Researcher: An arginine on one strand of the target, a head-tail adaptor protein from Bacillaceae, faces a cluster of acidic side chains on a 91-residue minibinder.

The target sequence is: MINAGHFNKRIEIEAFKGDFDDNGMWVEDWFPFTKAMAFIQVKQLKEVSENDVQTREGYTEMTIRQNKKTMAIETGMRVKQKVFGQELLYKVDDIDYRPNDNKYMTLKCIKE

The binder starts as: PSVEEKIAALEKVKAVFEEAKKNREGAFEKLRKALEDLNPIPYFRRQFLELLEEDEEDGDLSDDVLDDLIEVINEAIERYRELGDNFNPEQ

Folding the sequences together gives this model.
């Protein structure tokens, strides 16, 4: 059960975008996309079989509420989270829209 | 504190968040004061105060974060109405 008190971490989502500057040069950088309150969990979802040993690689799930801005988040975007004055960076690797509840979505992120 | 007192405290904080979306003058201080009076629910008080300090440090009181916090409050009120004292926001 998703608990309202679990959405206690602020995250910032950034999009990598390119545009031409005033001199016609192509420039690429990370730009703010949106911010959200998230339920962050470290998970193991991918099973990796090597040498007959099954292991799971860890990743971070960030569950957020669906709205017009968050529904536009794409894989490849970056997530920033401040923790104890440090800035943690993640790549959005996959997105689960949870269509049955239409209220939440989960960003499956790899810490960078 | 009773469930009704918890709900009333959450509704007061919600109203201050909604006002902050309309008028940013002194909003950080008004929000901080409202959150410090959220005594019946120390978990939400602590969590929201920490988040407010992060936004103040950035110099930006984002409408997106305010909207999310209002929805957290709405859901907490619904859970207190449904479960009473059985609702534990930490679990």
């Amino acid at each position: 059960m998703i608990n309202a008190g679990h959405f206690n971490k602020r995250i910032e989502i950034e999009a990598f975008k390119g545009d031409f500057d005033d001199n016609g040069m192509w420039v690429e950088d990370w730009f703010p996309f949106t911010k959200a309150m998230a339920f962050i969990q470290v998970k193991q979802l991918k099973e990796v079989s090597e040498n007959d040993v099954q292991t799971r690689e860890g990743y971070t799930e960030m569950t957020i509420r669906q709205n017009k801005k968050t529904m536009a988040i794409e894989t490849g975007m970056r997530v920033k989270q401040k923790v104890f004055g440090q800035e943690l960076l993640y790549k959005v690797d996959d997105i689960d829209y949870r269509p049955n509840d239409n209220k939440y979505m989960t960003l499956k992120c790899i810490k960078e | 504190p009773s469930v009704e007192e918890k709900i009333a405290a959450l509704e007061k904080v919600k109203a201050v968040f909604e006002e902050a979306k309309k008028n940013r003058e002194g909003a950080f201080e008004k929000l901080r004061k409202a959150l410090e009076d959220l005594n019946p629910i120390p978990y939400f008080r602590r969590q929201f105060l920490e988040l407010l300090e992060e936004d103040e440090e950035d110099g930006d009181l984002s409408d997106d974060v305010l909207d999310d916090l209002i929805e957290v409050i709405n859901e907490a009120i619904e859970r207190y109405r449904e479960l009473g004292d059985n609702f534990n926001p930490e679990q």

How do they meet?

Modeller: That arginine is Arg10. The binder's third and fourth helices cover it and nearby Met37, while the binder's tail reaches the target's N-terminal segment. These structures are computed, so every effect on binding is a prediction rather than a measurement. Each trial is compared with the parent sequence, the best design so far.

Researcher: How does Val65Gln in the binder alter the interaction?

Modeller: The predicted interaction is diminished. Binder Val65, on helix 4, rests against target Arg10 and Lys35. Glutamine cannot be placed reliably, but a compact nonpolar residue may better suit the hydrocarbon stems of those side chains.

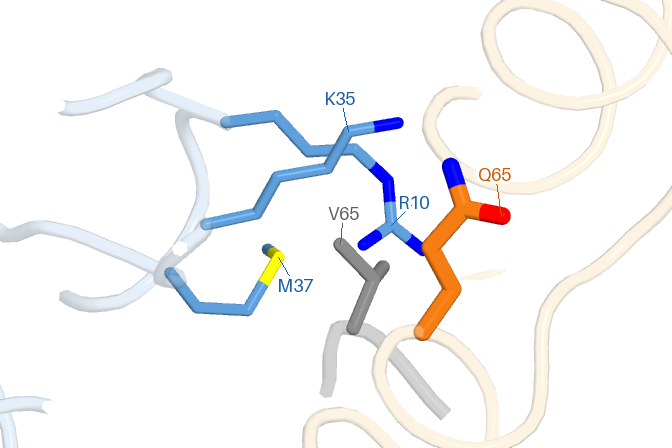
Val65Gln, with the old side chain in gray, the new one in orange, and target Arg10, Lys35 and Met37 in blue. Only one of the repeated predictions is pictured each time, with dashes for its possible hydrogen bonds; the description keeps to bonds found in a majority of the models.

Researcher: Could Asp55Gln weaken the interaction?

Modeller: Yes, it is expected to. Asp55, on binder helix 3, lies against target Arg10 and forms a salt bridge with it. The variant's geometry is uncertain, though a neutral amide cannot replace that charge pairing.

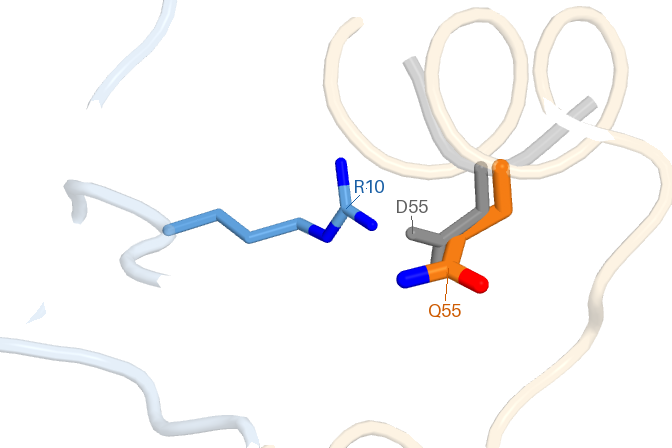
Asp55Gln beside target Arg10.

Researcher: Is Pro89Asp worth making?

Modeller: Probably not; binding is predicted to fall. Pro89, in the binder's tail loop, only grazes target Asn3, Gly5 and His6, and aspartate has no dependable placement. Those contacts do not explain the drop; proline's rigidity may help shape the loop.

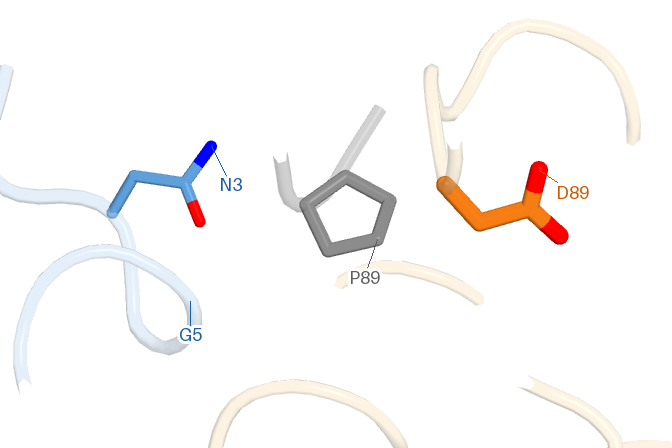
Pro89Asp laid onto the parent's pose, near target Asn3 and Gly5.

Researcher: Does Leu69Tyr improve or worsen binding?

Modeller: It improves predicted binding and joins the parent sequence. Both residues reach from binder helix 4 to target Met37, but an aromatic ring may offer methionine a broader surface. Binder Phe44, Leu51 and Asp68 also gain packing against target Ala4, Lys9 and Arg10, respectively, although binder Asp58 loses its bridge to that arginine.

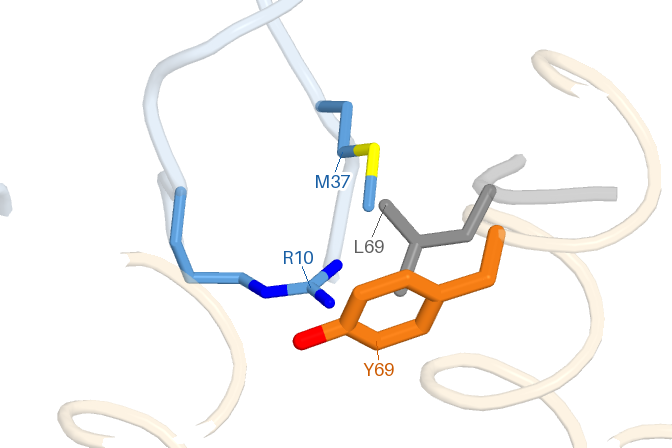
Leu69Tyr with target Arg10 and Met37.

Researcher: Does binding survive Asp60Arg intact?

Modeller: No, it is predicted to weaken sharply. Asp60, in the loop between binder helices 3 and 4, forms a salt bridge with target Lys35. Where the arginine would sit is unclear, but reversing the charge plausibly turns attraction into repulsion.

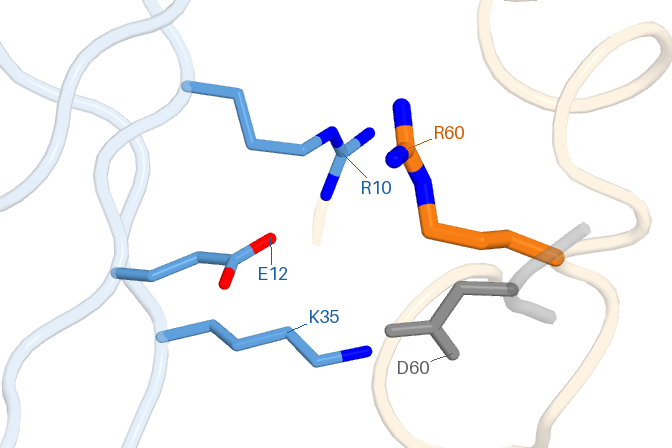
Asp60Arg with target Arg10, Glu12 and Lys35.

Researcher: Should Tyr69Met be avoided?

Modeller: Yes, modelled binding drops steeply. The new methionine still touches target Met37, but binder Phe44 loses target Ala4, and binder Asp68 loses its packing and salt bridge with target Arg10. New bridges elsewhere apparently do not compensate, suggesting that the ring helps seat the surrounding interface.

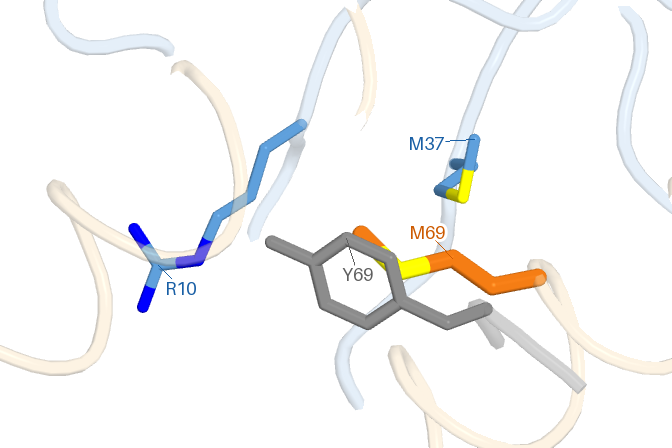
Tyr69Met with target Arg10 and Met37.

Researcher: What does Glu75Leu do to the interaction?

Modeller: The computed interaction is enhanced, so the mutation is carried forward. Glu75, on binder helix 4, touches target Ala4, pairs with target Arg65 and hydrogen-bonds to target Tyr104. Leucine gives up the polar bonds and settles against the target's Ile2, Ala4 and Phe7. Covering that nonpolar patch seems to be worth more.

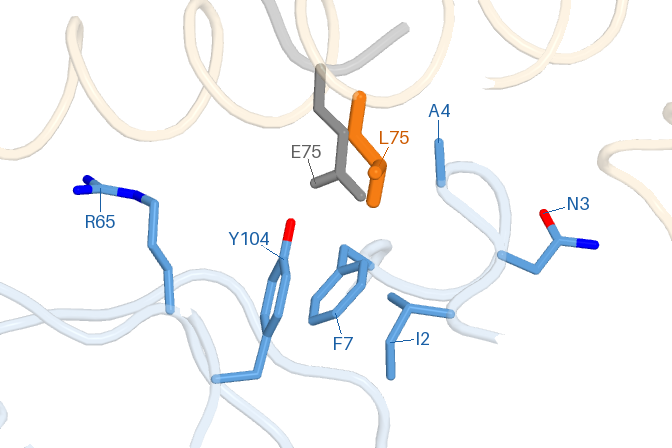
Glu75Leu among target Ile2, Ala4, Phe7, Arg65 and Tyr104.

Researcher: Could Tyr69Asp weaken binding?

Modeller: Yes, that is the prediction. Aspartate trades tyrosine's contact with target Met37 for a salt bridge to target Arg10, while binder Asp68 loses its own bridge to that arginine. The likely result is a relocated charge pair at the cost of useful packing.

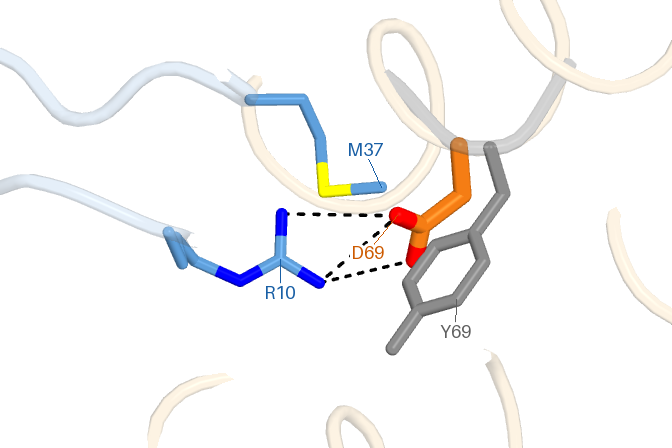
Tyr69Asp with target Arg10 and Met37.

Researcher: I am thinking about Arg79Phe. Is it worthwhile?

Modeller: Probably not; weaker binding is expected. Arg79, on binder helix 4, leans on target Met1 and hydrogen-bonds to the backbone of target Ile2. Phenylalanine contacts the target's Ile2, Asn3 and Ala4 but cannot donate that bond, which may matter more. Binder Leu51 also loses target Asn8 and Lys9.

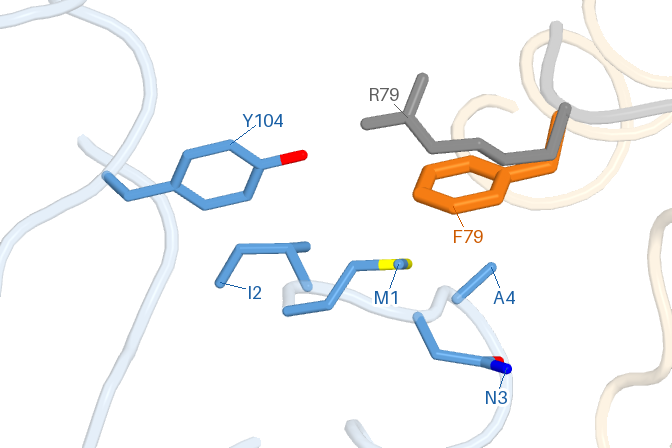
Arg79Phe with target Met1, Ile2, Asn3, Ala4 and Tyr104.

Researcher: Can you tell me whether Tyr69Arg helps or hurts?

Modeller: It greatly worsens predicted binding. Arginine keeps contact with target Met37 but puts a positive charge near target Arg10, whose bridge to binder Asp68 disappears. Repulsion probably compounds the loss of the ring.

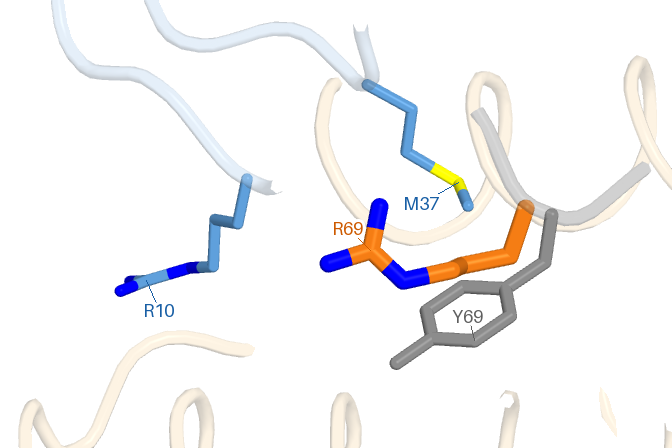
Tyr69Arg with target Arg10 and Met37.

Researcher: Does binding hold up with Leu75Asp?

Modeller: No, a large loss is predicted. Aspartate bonds to target Arg65 and Tyr104, much as glutamate does, but abandons leucine's contacts with target Ile2, Ala4 and Phe7. Again, polar bonds appear a poor substitute for nonpolar packing here.

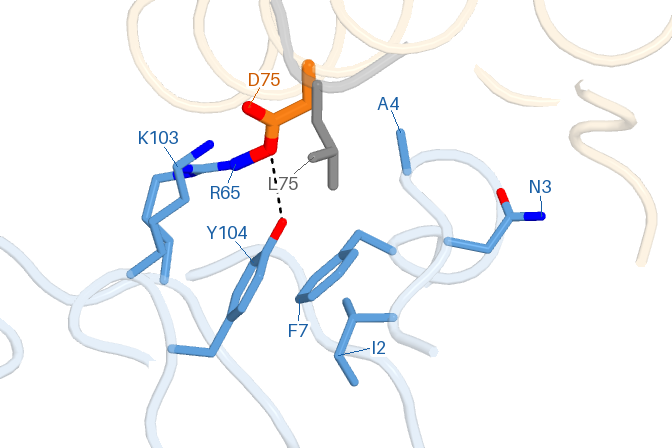
Leu75Asp among target Ile2, Ala4, Phe7, Arg65 and Tyr104.

Researcher: Is Asp58Asn a mutation to avoid?

Modeller: Yes, computed binding falls a long way. In the parent sequence, Asp58 on helix 3 bridges target Lys35 and Lys82. No trustworthy arrangement emerges for asparagine, but since it is nearly the same size, the missing charge is the likely cause.

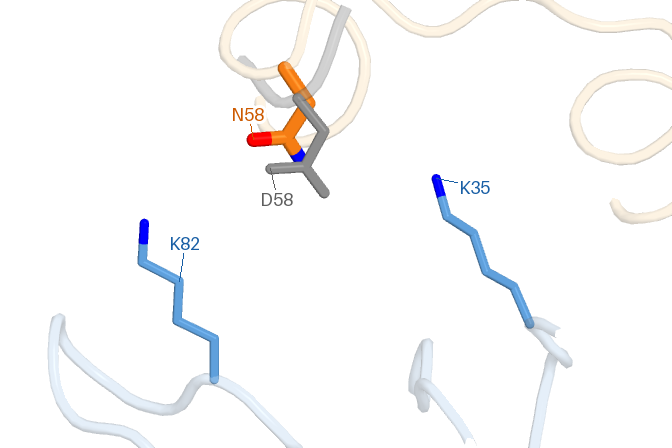
Asp58Asn with target Lys35 and Lys82.

Researcher: How does Phe87Ala change the interaction?

Modeller: It diminishes the modelled interaction. Phe87, in the binder's tail, only brushes target Asn3, Ala4 and Gly5, and alanine sits just as lightly by target Met1, Ile2 and Asn3. However, the binder shifts, and its Tyr43 loses a hydrogen bond to the backbone of target Gly5. The ring may support the binding orientation indirectly.

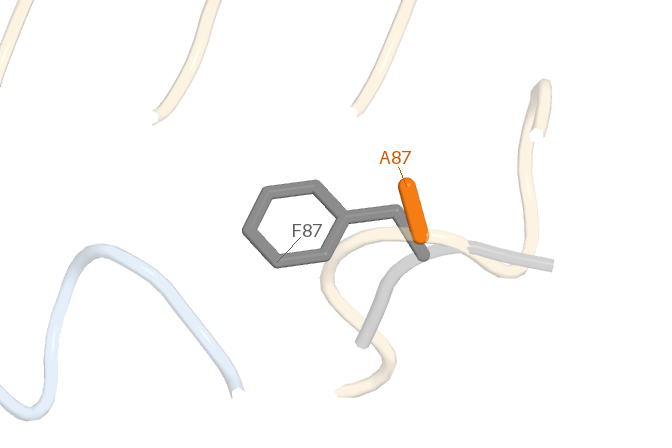
Phe87Ala, with the parent binder laid onto the new pose and no target residue near enough to draw.

Researcher: Might Ala76Trp weaken the interaction?

Modeller: Yes, severely, according to the prediction. Ala76, on binder helix 4, scarcely reaches target Ala4. Tryptophan hydrogen-bonds to that residue's backbone and covers both it and target Gly5, but binder Phe44 loses contact with the pair. The bulky ring seems to displace existing packing.

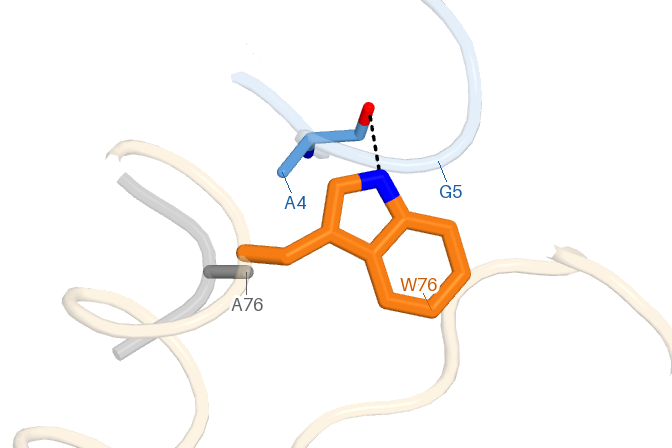
Ala76Trp with target Ala4 and Gly5.

Researcher: Would Glu71Phe be worth it?

Modeller: Probably, yes. A gain in binding is predicted, and it enters the parent sequence. Glu71, on binder helix 4, lies against target Arg65 without a salt bridge. Phenylalanine keeps that contact and adds target Lys103 and Tyr104. A ring plausibly suits this mix of aromatic and long, positively charged side chains.

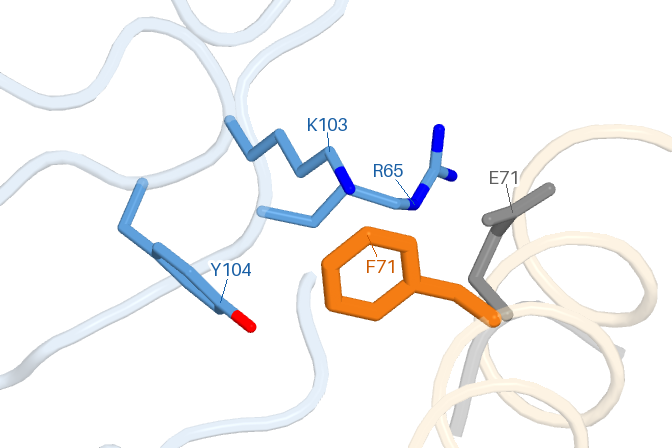
Glu71Phe with target Arg65, Lys103 and Tyr104.

Researcher: Is binding better or worse with Leu51Val?

Modeller: Neither; the prediction is about the same, so the parent sequence keeps leucine. From binder helix 3, Leu51 touches target Asn8, Lys9 and Met37, whereas valine touches target Arg10. The lost and gained contacts may roughly balance.

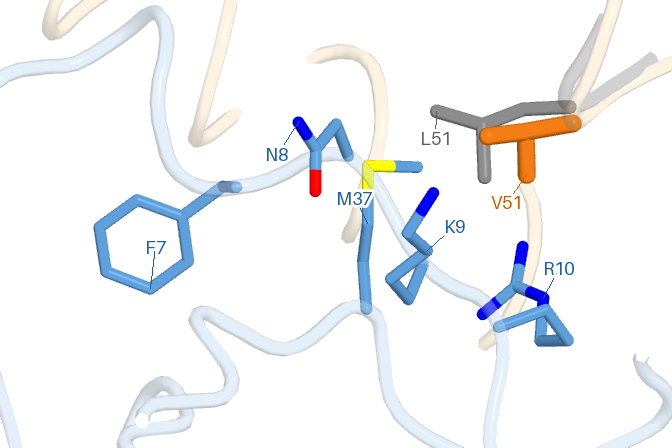
Leu51Val with target Phe7, Asn8, Lys9, Arg10 and Met37.

Researcher: Does Asp68Val leave binding intact?

Modeller: No, it is expected to be much weaker. Asp68, on binder helix 4, bridges target Arg10 and Arg65, rests on target Met37 and hydrogen-bonds to its backbone. Valine's placement is unresolved, but its side chain can make none of those polar bonds.

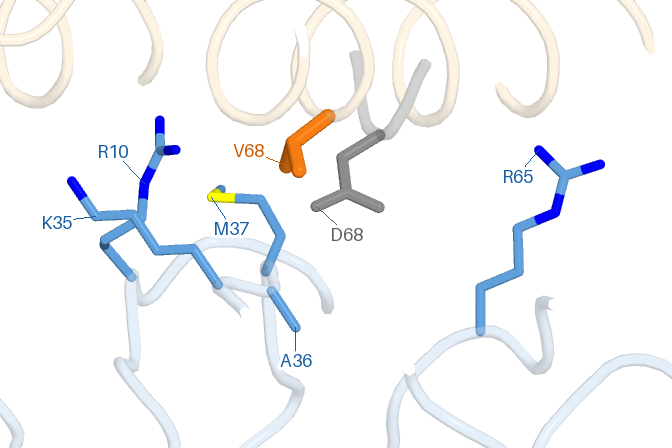
Asp68Val with target Arg10, Lys35, Ala36, Met37 and Arg65.

Researcher: Should a designer avoid Leu75Tyr?

Modeller: Yes, predicted binding drops heavily. In the current parent sequence, leucine nestles against target Ala4, Phe7 and Tyr104. Tyrosine instead contacts target Asn3 and Ala4 and hydrogen-bonds to the backbone of target Ile2. Binder Phe71 loses target Lys103, and binder Val72 loses target Ala4, suggesting that the ring is too large here.

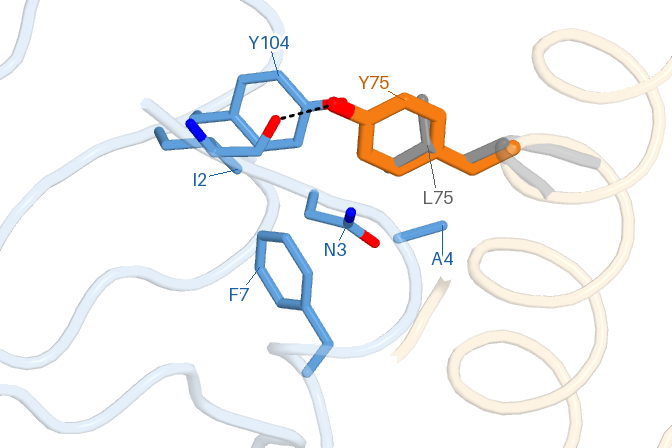
Leu75Tyr with target Ile2, Asn3, Ala4, Phe7 and Tyr104.

Researcher: Which design ranks best overall?

Modeller: The one carrying Leu69Tyr, Glu71Phe and Glu75Leu. It is predicted to bind far better than the starting design, and its interface is modelled with confidence.

Its sequence is: PSVEEKIAALEKVKAVFEEAKKNREGAFEKLRKALEDLNPIPYFRRQFLELLEEDEEDGDLSDDVLDDYIFVINLAIERYRELGDNFNPEQ

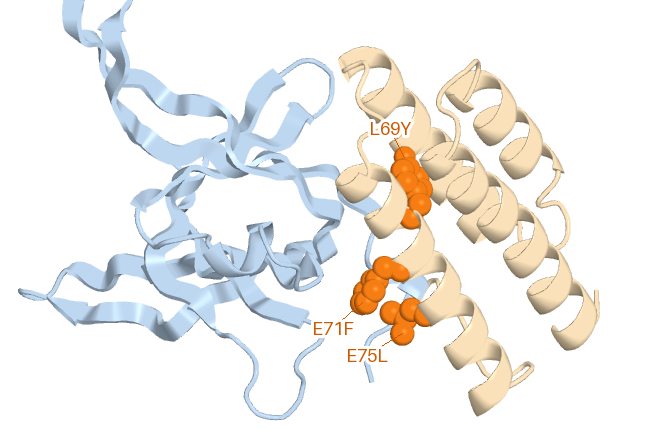
The whole final complex, with the target in pale blue, the binder in pale orange and side chains that differ from the start as orange spheres.

Researcher: What does this target want from a binder?

Modeller: The predictions favor acidic residues facing its basic patch. Binder Asp55 pairs with target Arg10, binder Asp58 with target Lys35 and Lys82, binder Asp60 with target Lys35, and binder Asp68 with target Arg10 and Arg65.

Alongside these, they favor well-fitted packing from binder helix 4: aromatic Tyr69 against target Met37, aromatic Phe71 against target Arg65, Lys103 and Tyr104, and medium-sized, nonpolar Leu75 by target Ala4 and Phe7. They also favor keeping the binder's compact Val65, small Ala76, hydrogen-bonding Arg79, and tail residues Phe87 and Pro89. Binder position 51 accepts leucine or valine.

They disfavor neutralizing or reversing those aspartates, placing charge at binder positions 69 or 75, and crowding positions 75 or 76 with large rings. A new salt bridge or hydrogen bond is not expected to help here if it displaces good packing.